Scientist: The target is a DUF4286 family protein from Sodaliphilus pleomorphus: MIVFNTTFHVGEAHCQEFLAWLREEYVPRATAHGVLIHPRLHRIMGHRGADADGGVSYALQLEVASLGQLQRWNLAVGKDLMARMASRFGSRVVAFSTMMEKLEL

The starting binder is a nanobody: QVQLQESGGGLVQPGGSLRLSCIASGRTSGIHEMGWFRQVPGKERTFVSGINIFLGFTYYVNSVKGRFTISRDRAKNTVYLQMNSLKPEDTAVYYCAAIDGGRIKVYWGQGTQVTVSS

The predicted pose of the binder on its target:
Amino acid sequence: MIVFNTTFHVGEAHCQEFLAWLREEYVPRATAHGVLIHPRLHRIMGHRGADADGGVSYALQLEVASLGQLQRWNLAVGKDLMARMASRFGSRVVAFSTMMEKLEL
Amino acid sequence: QVQLQESGGGLVQPGGSLRLSCIASGRTSGIHEMGWFRQVPGKERTFVSGINIFLGFTYYVNSVKGRFTISRDRAKNTVYLQMNSLKPEDTAVYYCAAIDGGRIKVYWGQGTQVTVSS
């Protein structure tokens, strides 16, 4: 199982608006087809650079079975979601993504 | 620190093409995303296009889809924006951006002017 992690760096004055949009639009659309599942959202704490810039960072994690499924999801859904985010928030929200392998404890 | 240097702006007629370049230098190993924003005087900077360095995913604002293509040269830490079928609405200062995922920090270039005039 692969974890698709997207980190959003959000201007401090826009966090409530961004979180509302994330919960109401991004996550429902990202998970609508059952390809990405198990949404988990965390605020990243204690990072001096993020606090110094006045921004707040959030990590959204979603699970996917394979890189091939992630690529297809990105073509069908992910590109549009990023375009919608950019239209609504401009430079007040920036994002980057990483992949992680889910390990058992 | 990361320094970004843009080039390739200029004056062009509607329907014309330009290619913007952005070279990243300094501590570039932490860069996860690079991309382009644009700004018209008196308005906020808006997203144009981006590329995820690790996944290779490319993103575009709807108004430039099919006309603009983002690409990169991995060996040179350089990102390009090929701008085709240019319209007067594309007139702006174009800024390169790089996101250092390890520091969670955004770096900006100085900007390059693109002017599309009929």

Where do they meet?

Colleague: At the target's strands and neighbouring helices and loops. Numbering is sequential along each chain, without an antibody scheme. In the binder's CDR2 loop, Phe57, Thr58 and Tyr59 meet target helical residues from Leu70 to Met82. CDR1 and CDR3 cover target strand residues around Phe96, and the framework reaches target Ala86, Ser91 and Arg92. All structures and binding effects here are computed, not measured.

Scientist: What do the binder mutations Phe57Arg, Thr58Ile and Gly102Arg do in the first trial?

Colleague: They are expected to reduce affinity greatly. No reliable pose emerges. Arginine puts a charge where a ring lay against target Leu70, and isoleucine lacks the hydroxyl available to hydrogen-bond with target Lys79. Either could contribute, as could the bulk added at binder position 102.

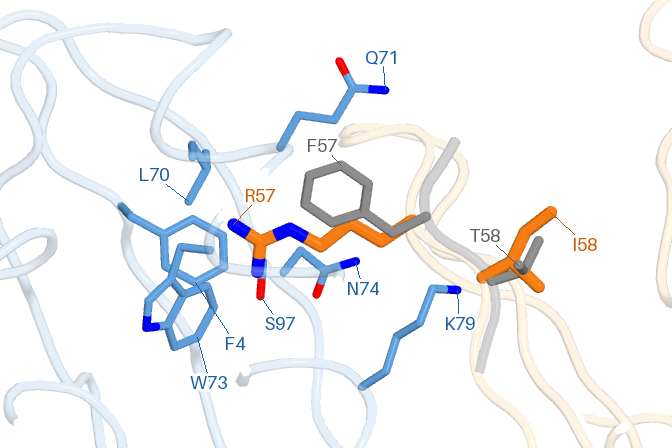
Phe57Arg and Thr58Ile overlaid on the earlier pose near target Leu70 and Lys79, with old side chains gray, new ones orange and target residues blue. Here and below, any dashes link polar atoms that lie close in one sampled model; the text counts only contacts that most of the models share.

Scientist: What about Leu55Thr, Phe57Trp and Gly101Lys?

Colleague: Predicted binding is weaker than for the starting design. Thr55 still touches target Met99, Trp57 adds target Phe4, and Lys101 rests against target Phe96, which glycine only grazed. Those contacts don't explain the decline, though placing polar groups against greasy side chains may carry a cost.

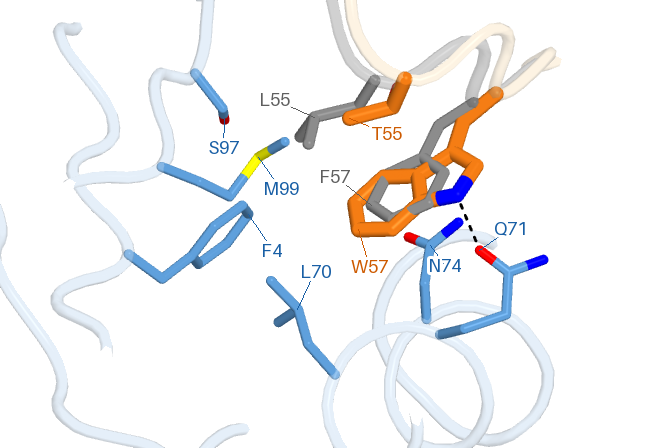
Phe57Trp and Leu55Thr beside target Phe4, Leu70 and Met99.

Scientist: And Tyr59Ser, Lys105Asn and Val106Asp?

Colleague: This trial is predicted to diminish binding sharply. The binder's placement becomes uncertain. Serine probably cannot replace tyrosine's hydrogen bond to target Asn74 or its packing against target Lys79 and Met82. Aspartate also seems a poor partner for hydrophobic target Val94, while Lys105 had no stable contact to lose.

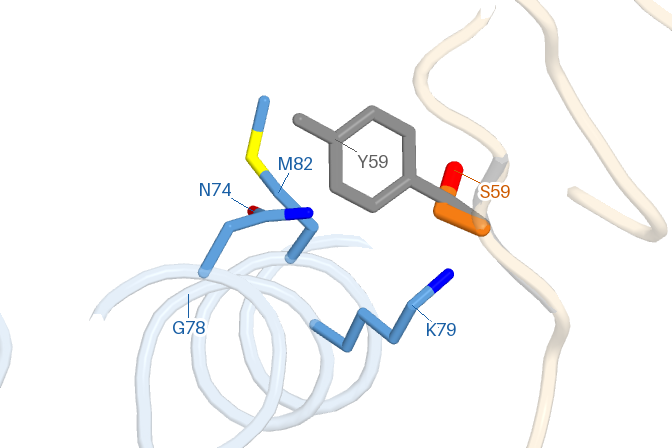
Tyr59Ser overlaid on the earlier pose near target Asn74, Lys79 and Met82.

Scientist: How do Glu33Gln, Asn52Asp and Phe57Trp fare?

Colleague: They are expected to enhance affinity, and all three enter the running best. Gln33 trades packing against target Phe96 for a hydrogen bond to the backbone of target Ala95, while Asp52 loses asparagine's bond to the backbone of target Ser97. The larger Trp57 ring keeps target Leu70, Gln71 and Asn74 and reaches Phe4, and binder Ile104 gains target Phe96. Tryptophan also appeared in a losing trial, so it cannot take sole credit.

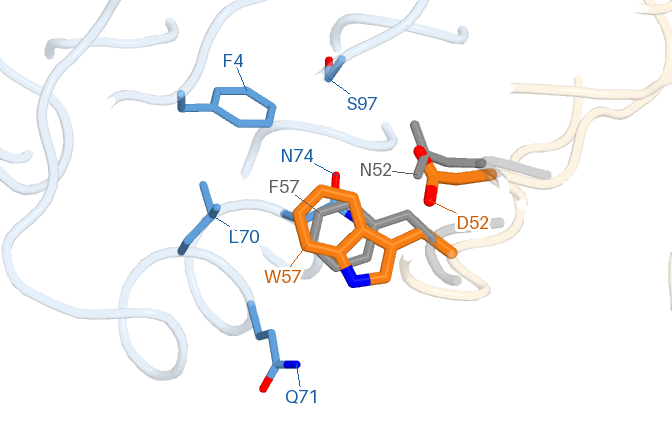
Phe57Trp and Asn52Asp with target Phe4, Leu70, Asn74 and Ser97.

Scientist: What follows from Gln33Trp, Phe54Ile and Arg103Lys?

Colleague: Predicted binding is stronger, making this the running best. Trp33 gives up the bond to target Ala95, and Ile54 loses phenylalanine's packing against target Met99. However, the backbone of Lys103 now hydrogen-bonds to target His47, and binder Asp52 bonds to the backbone of target Ser97. The gain may reflect how the loops settle, but no single mutation is isolated.

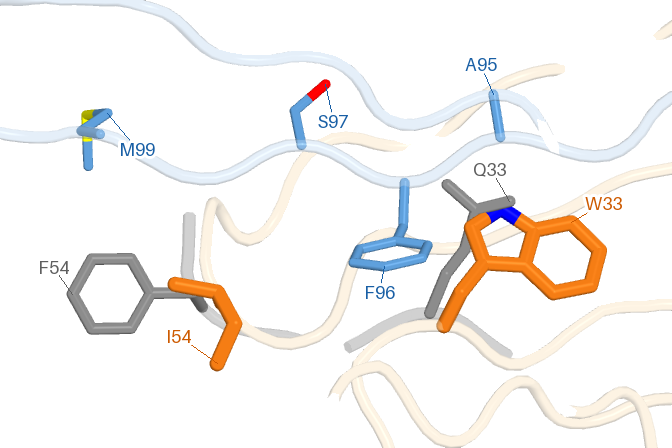
Gln33Trp and Phe54Ile near target Ala95, Phe96, Ser97 and Met99.

Scientist: What does Asp52Ser do alone?

Colleague: It is predicted to boost binding, and Ser52 joins the running best. Serine only brushes target Ser97, giving up aspartate's hydrogen bond. Perhaps that bond does not repay the cost of partly removing a charged group from water, so a small neutral residue does better.

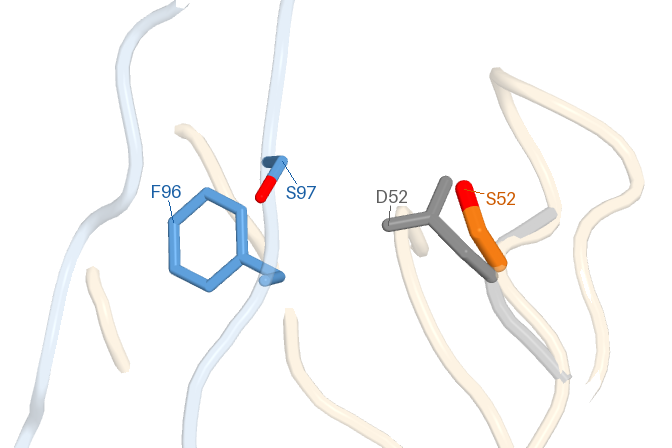
Asp52Ser beside target Phe96 and Ser97.

Scientist: How about Ser52Asp, Ile99Val and Gly102Glu?

Colleague: Together they are expected to reduce affinity substantially. Asp52 regains its bond to target Ser97 but reverses a favorable change, and binder Leu55 loses contact with that serine. Val99 still meets target Val94 and Phe96, with one carbon fewer to bury. Glu102 adds a charge with no steady partner, where glycine grazed target His47.

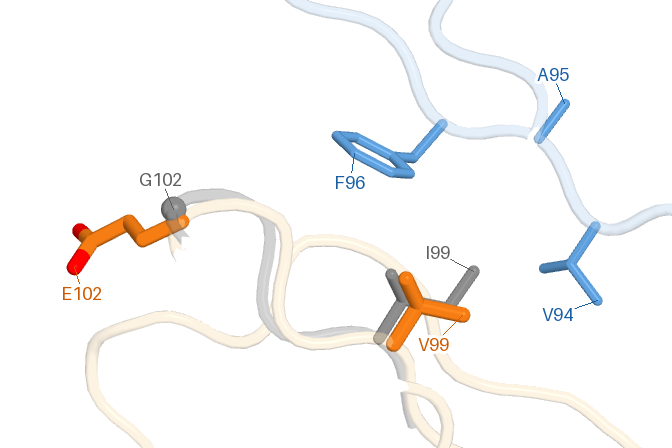
Ile99Val and Gly102Glu with target Val94, Ala95 and Phe96.

Scientist: And Gly101Phe by itself?

Colleague: Predicted binding is far weaker. Glycine lies just within reach of target Phe96, yet adding a ring yields no dependable pose. There may be too little room, or CDR3 may need a backbone shape that glycine adopts more easily than other residues.

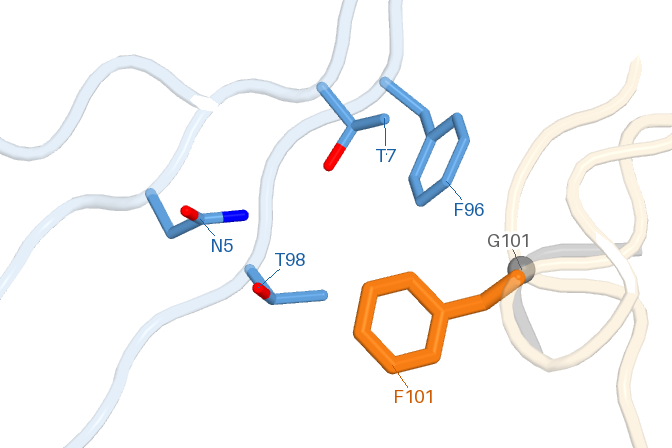
Gly101Phe near target Asn5, Thr7, Phe96 and Thr98.

Scientist: What happens with Trp57Thr, Thr58Tyr and Gly101Tyr?

Colleague: The combination is predicted to diminish binding severely. Its new contacts are uncertain. Threonine is probably too small to span target Phe4 and the helix as tryptophan does, and Tyr58 may disrupt the hydrogen bonds to target Lys79. Tyr101 resembles the phenylalanine that was harmful alone.

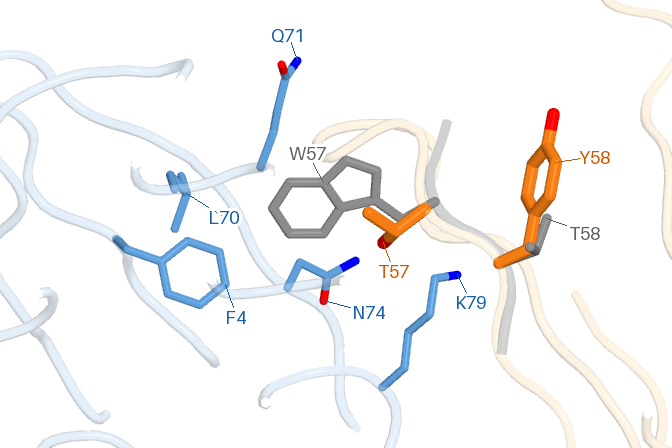
Trp57Thr and Thr58Tyr overlaid on the earlier pose near target Phe4, Leu70 and Lys79.

Scientist: What of Leu55Met, Gly101Arg and Lys105Leu?

Colleague: Predicted binding is much weaker than for the running best. No convincing complex forms. Leu55 had rested against target Ser97 and Met99, and Lys105 had lightly touched target Asp51. Replacing Gly101 is again a plausible cause, though the other mutations may contribute.

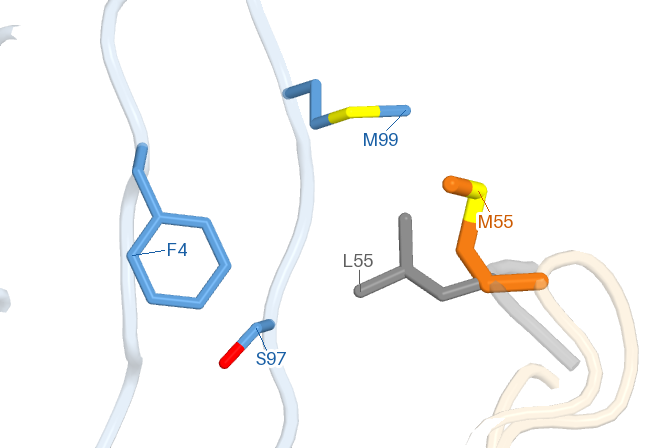
Leu55Met overlaid on the earlier pose near target Phe4, Ser97 and Met99.

Scientist: How does Tyr59Thr do on its own?

Colleague: It is expected to reduce affinity greatly. Threonine touches target Met82 and Ala83 but loses the hydrogen bond to target Asn74 and the packing against Lys79. Binder Arg45 also loses its backbone hydrogen bond and packing with target Ser91, which suggests that tyrosine's long aromatic side chain helps seat the whole nanobody.

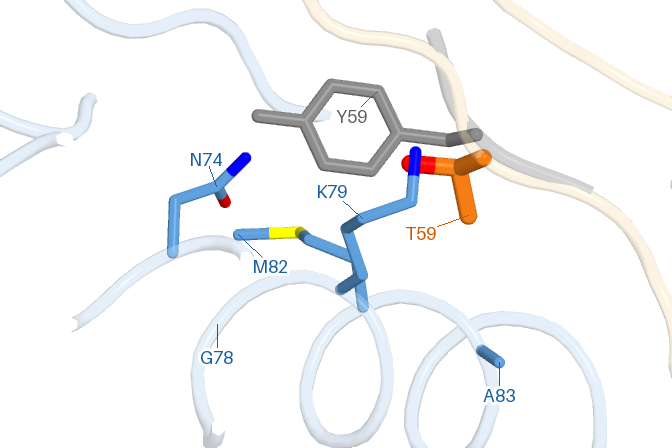
Tyr59Thr among target Asn74, Lys79, Met82 and Ala83.

Scientist: And Leu55Ile, Tyr59Ser and Gly101His?

Colleague: They are predicted to diminish binding steeply. The pose is unresolved. The trial removes both Tyr59 and Gly101, each costly to replace alone, so it says little about how isoleucine's different branching suits target Ser97 and Met99.

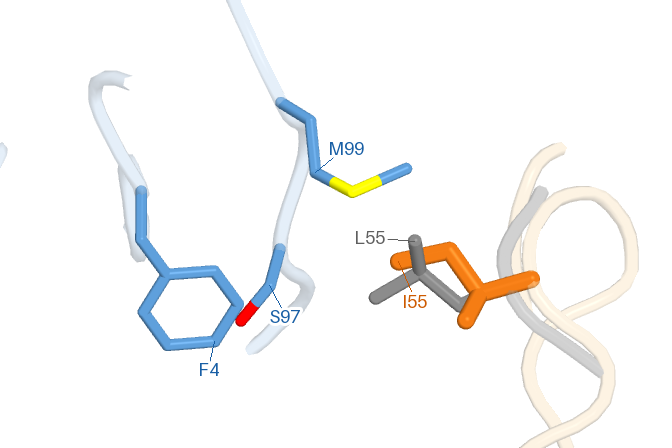
Leu55Ile overlaid on the earlier pose beside target Phe4, Ser97 and Met99.

Scientist: What comes of Thr58Glu, Tyr59Thr and Ile99Phe?

Colleague: Much weaker binding is predicted. Glutamate could in principle pair with target Lys79, but there is no trustworthy pose to support that. Tyr59Thr may be enough to explain the loss, and phenylalanine might also crowd the space isoleucine fills against target Val94 and Phe96.

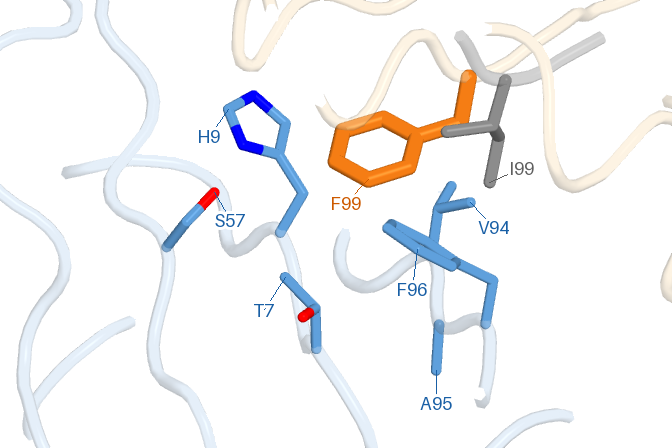
Ile99Phe near target Thr7, His9, Val94 and Phe96.

Scientist: What about Trp33Arg, Trp57Gln and Gly101Val?

Colleague: This set is expected to reduce affinity sharply. The binder cannot be placed reliably. Trp33 had only skimmed target Ala95 and Phe96, so likelier causes are the loss of Trp57's broad ring against target Phe4 and Leu70, and a branched residue restricting the loop at binder position 101.

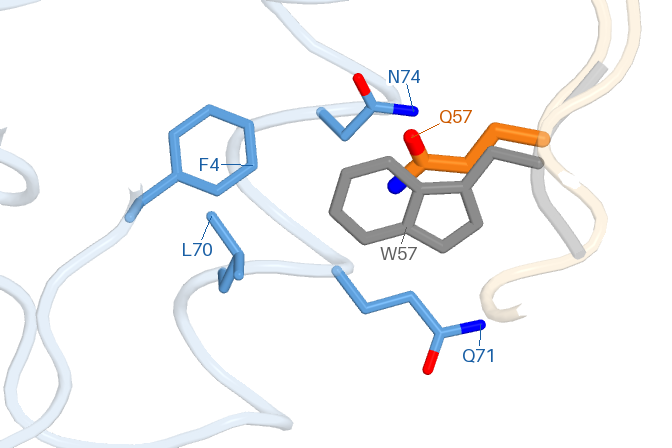
Trp57Gln with target Phe4, Leu70, Gln71 and Asn74.

Scientist: What does Ile53Val do?

Colleague: Predicted binding is about the same, and the running best keeps Ile53. Neither side chain makes a lasting target contact, which fits the indifference to one carbon. The backbone bond from binder Lys103 to target His47 disappears, suggesting that it is not essential.

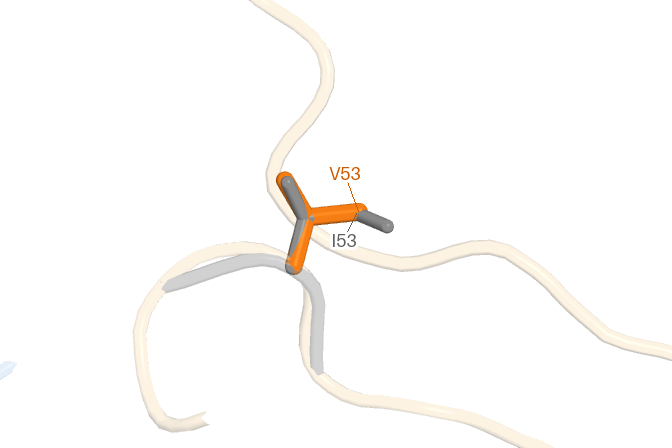
Ile53Val, with no target residue close enough to be drawn.

Scientist: How do Trp33Glu, Trp57Phe and Lys103Arg compare?

Colleague: Restoring these starting residues is predicted to diminish binding. Glu33 lies against target Phe96 and Arg103 keeps the backbone bond to target His47, but Phe57 no longer reaches target Phe4. Binder His32 and Leu55 gain target Thr98 and Phe4 respectively, while binder Arg45 and Ile104 lose target Ser91 and Thr7. This fits a preference for Trp57 without isolating it.

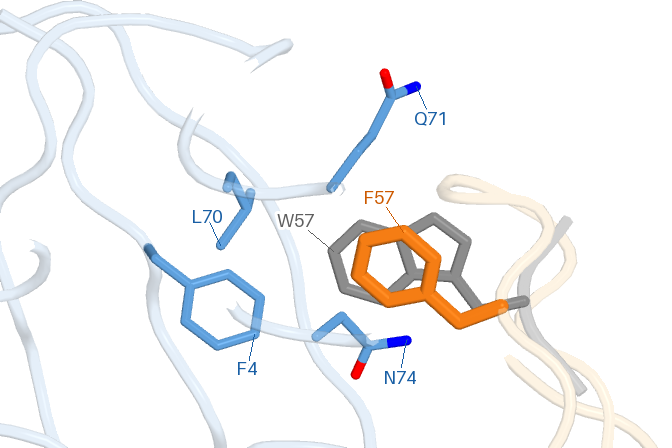
Trp57Phe beside target Phe4, Leu70, Gln71 and Asn74.

Scientist: And Ser52Gly, Ile54Leu and Leu55Val?

Colleague: Predicted binding is far weaker. No clear pose remains. Ser52 and Ile54 had only glancing contact with target Ser97, but glycine could loosen CDR2, and valine may fall short of target Ser97 and Met99, which leucine reaches.

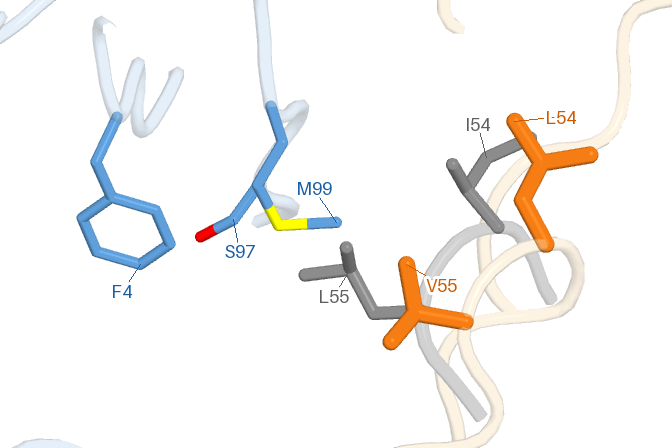
Leu55Val and Ile54Leu near target Phe4, Ser97 and Met99.

Scientist: Which design is best overall?

Colleague: The one from the Asp52Ser trial, carrying Glu33Trp, Asn52Ser, Phe54Ile, Phe57Trp and Arg103Lys relative to the start. Its predicted binding is far stronger than the starting design's, with moderate confidence in the modelled interface. Its sequence is: QVQLQESGGGLVQPGGSLRLSCIASGRTSGIHWMGWFRQVPGKERTFVSGISIILGWTYYVNSVKGRFTISRDRAKNTVYLQMNSLKPEDTAVYYCAAIDGGKIKVYWGQGTQVTVSS

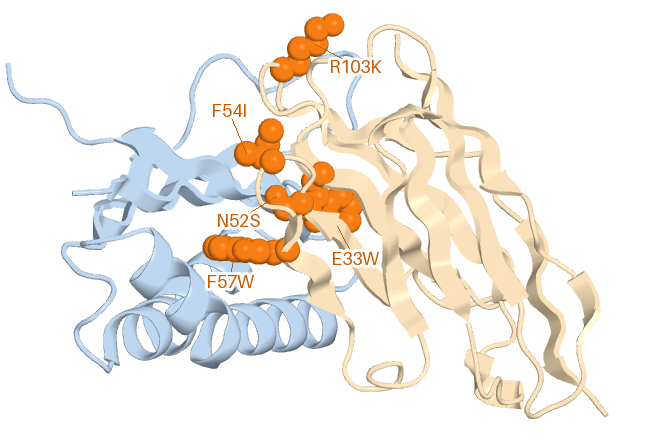
The whole final complex, with the target pale blue, the binder pale orange and side chains that differ from the start as orange spheres.

Scientist: What does this target want from a binder?

Colleague: The predictions favor aromatic CDR2 residues against the target's helical surface. Binder Tyr59 has the clearest support, combining packing with a hydrogen bond to target Asn74. Beside it, Trp57 reaches target Phe4 and Thr58 bonds to target Lys79, although neither is changed alone.

Over the strands, the favored design keeps aliphatic Leu55, Ile99 and Ile104. Its framework adds a salt bridge from Glu44 to target Arg92 and a backbone bond from Arg45 to target Ser91. Small residues matter too: the predictions prefer serine to aspartate at binder position 52, even at the price of a hydrogen bond, and glycine at 101. They argue against shortening Tyr59 or adding bulk at 101 and, less directly, against replacing the ring at binder position 57 with a polar or charged side chain.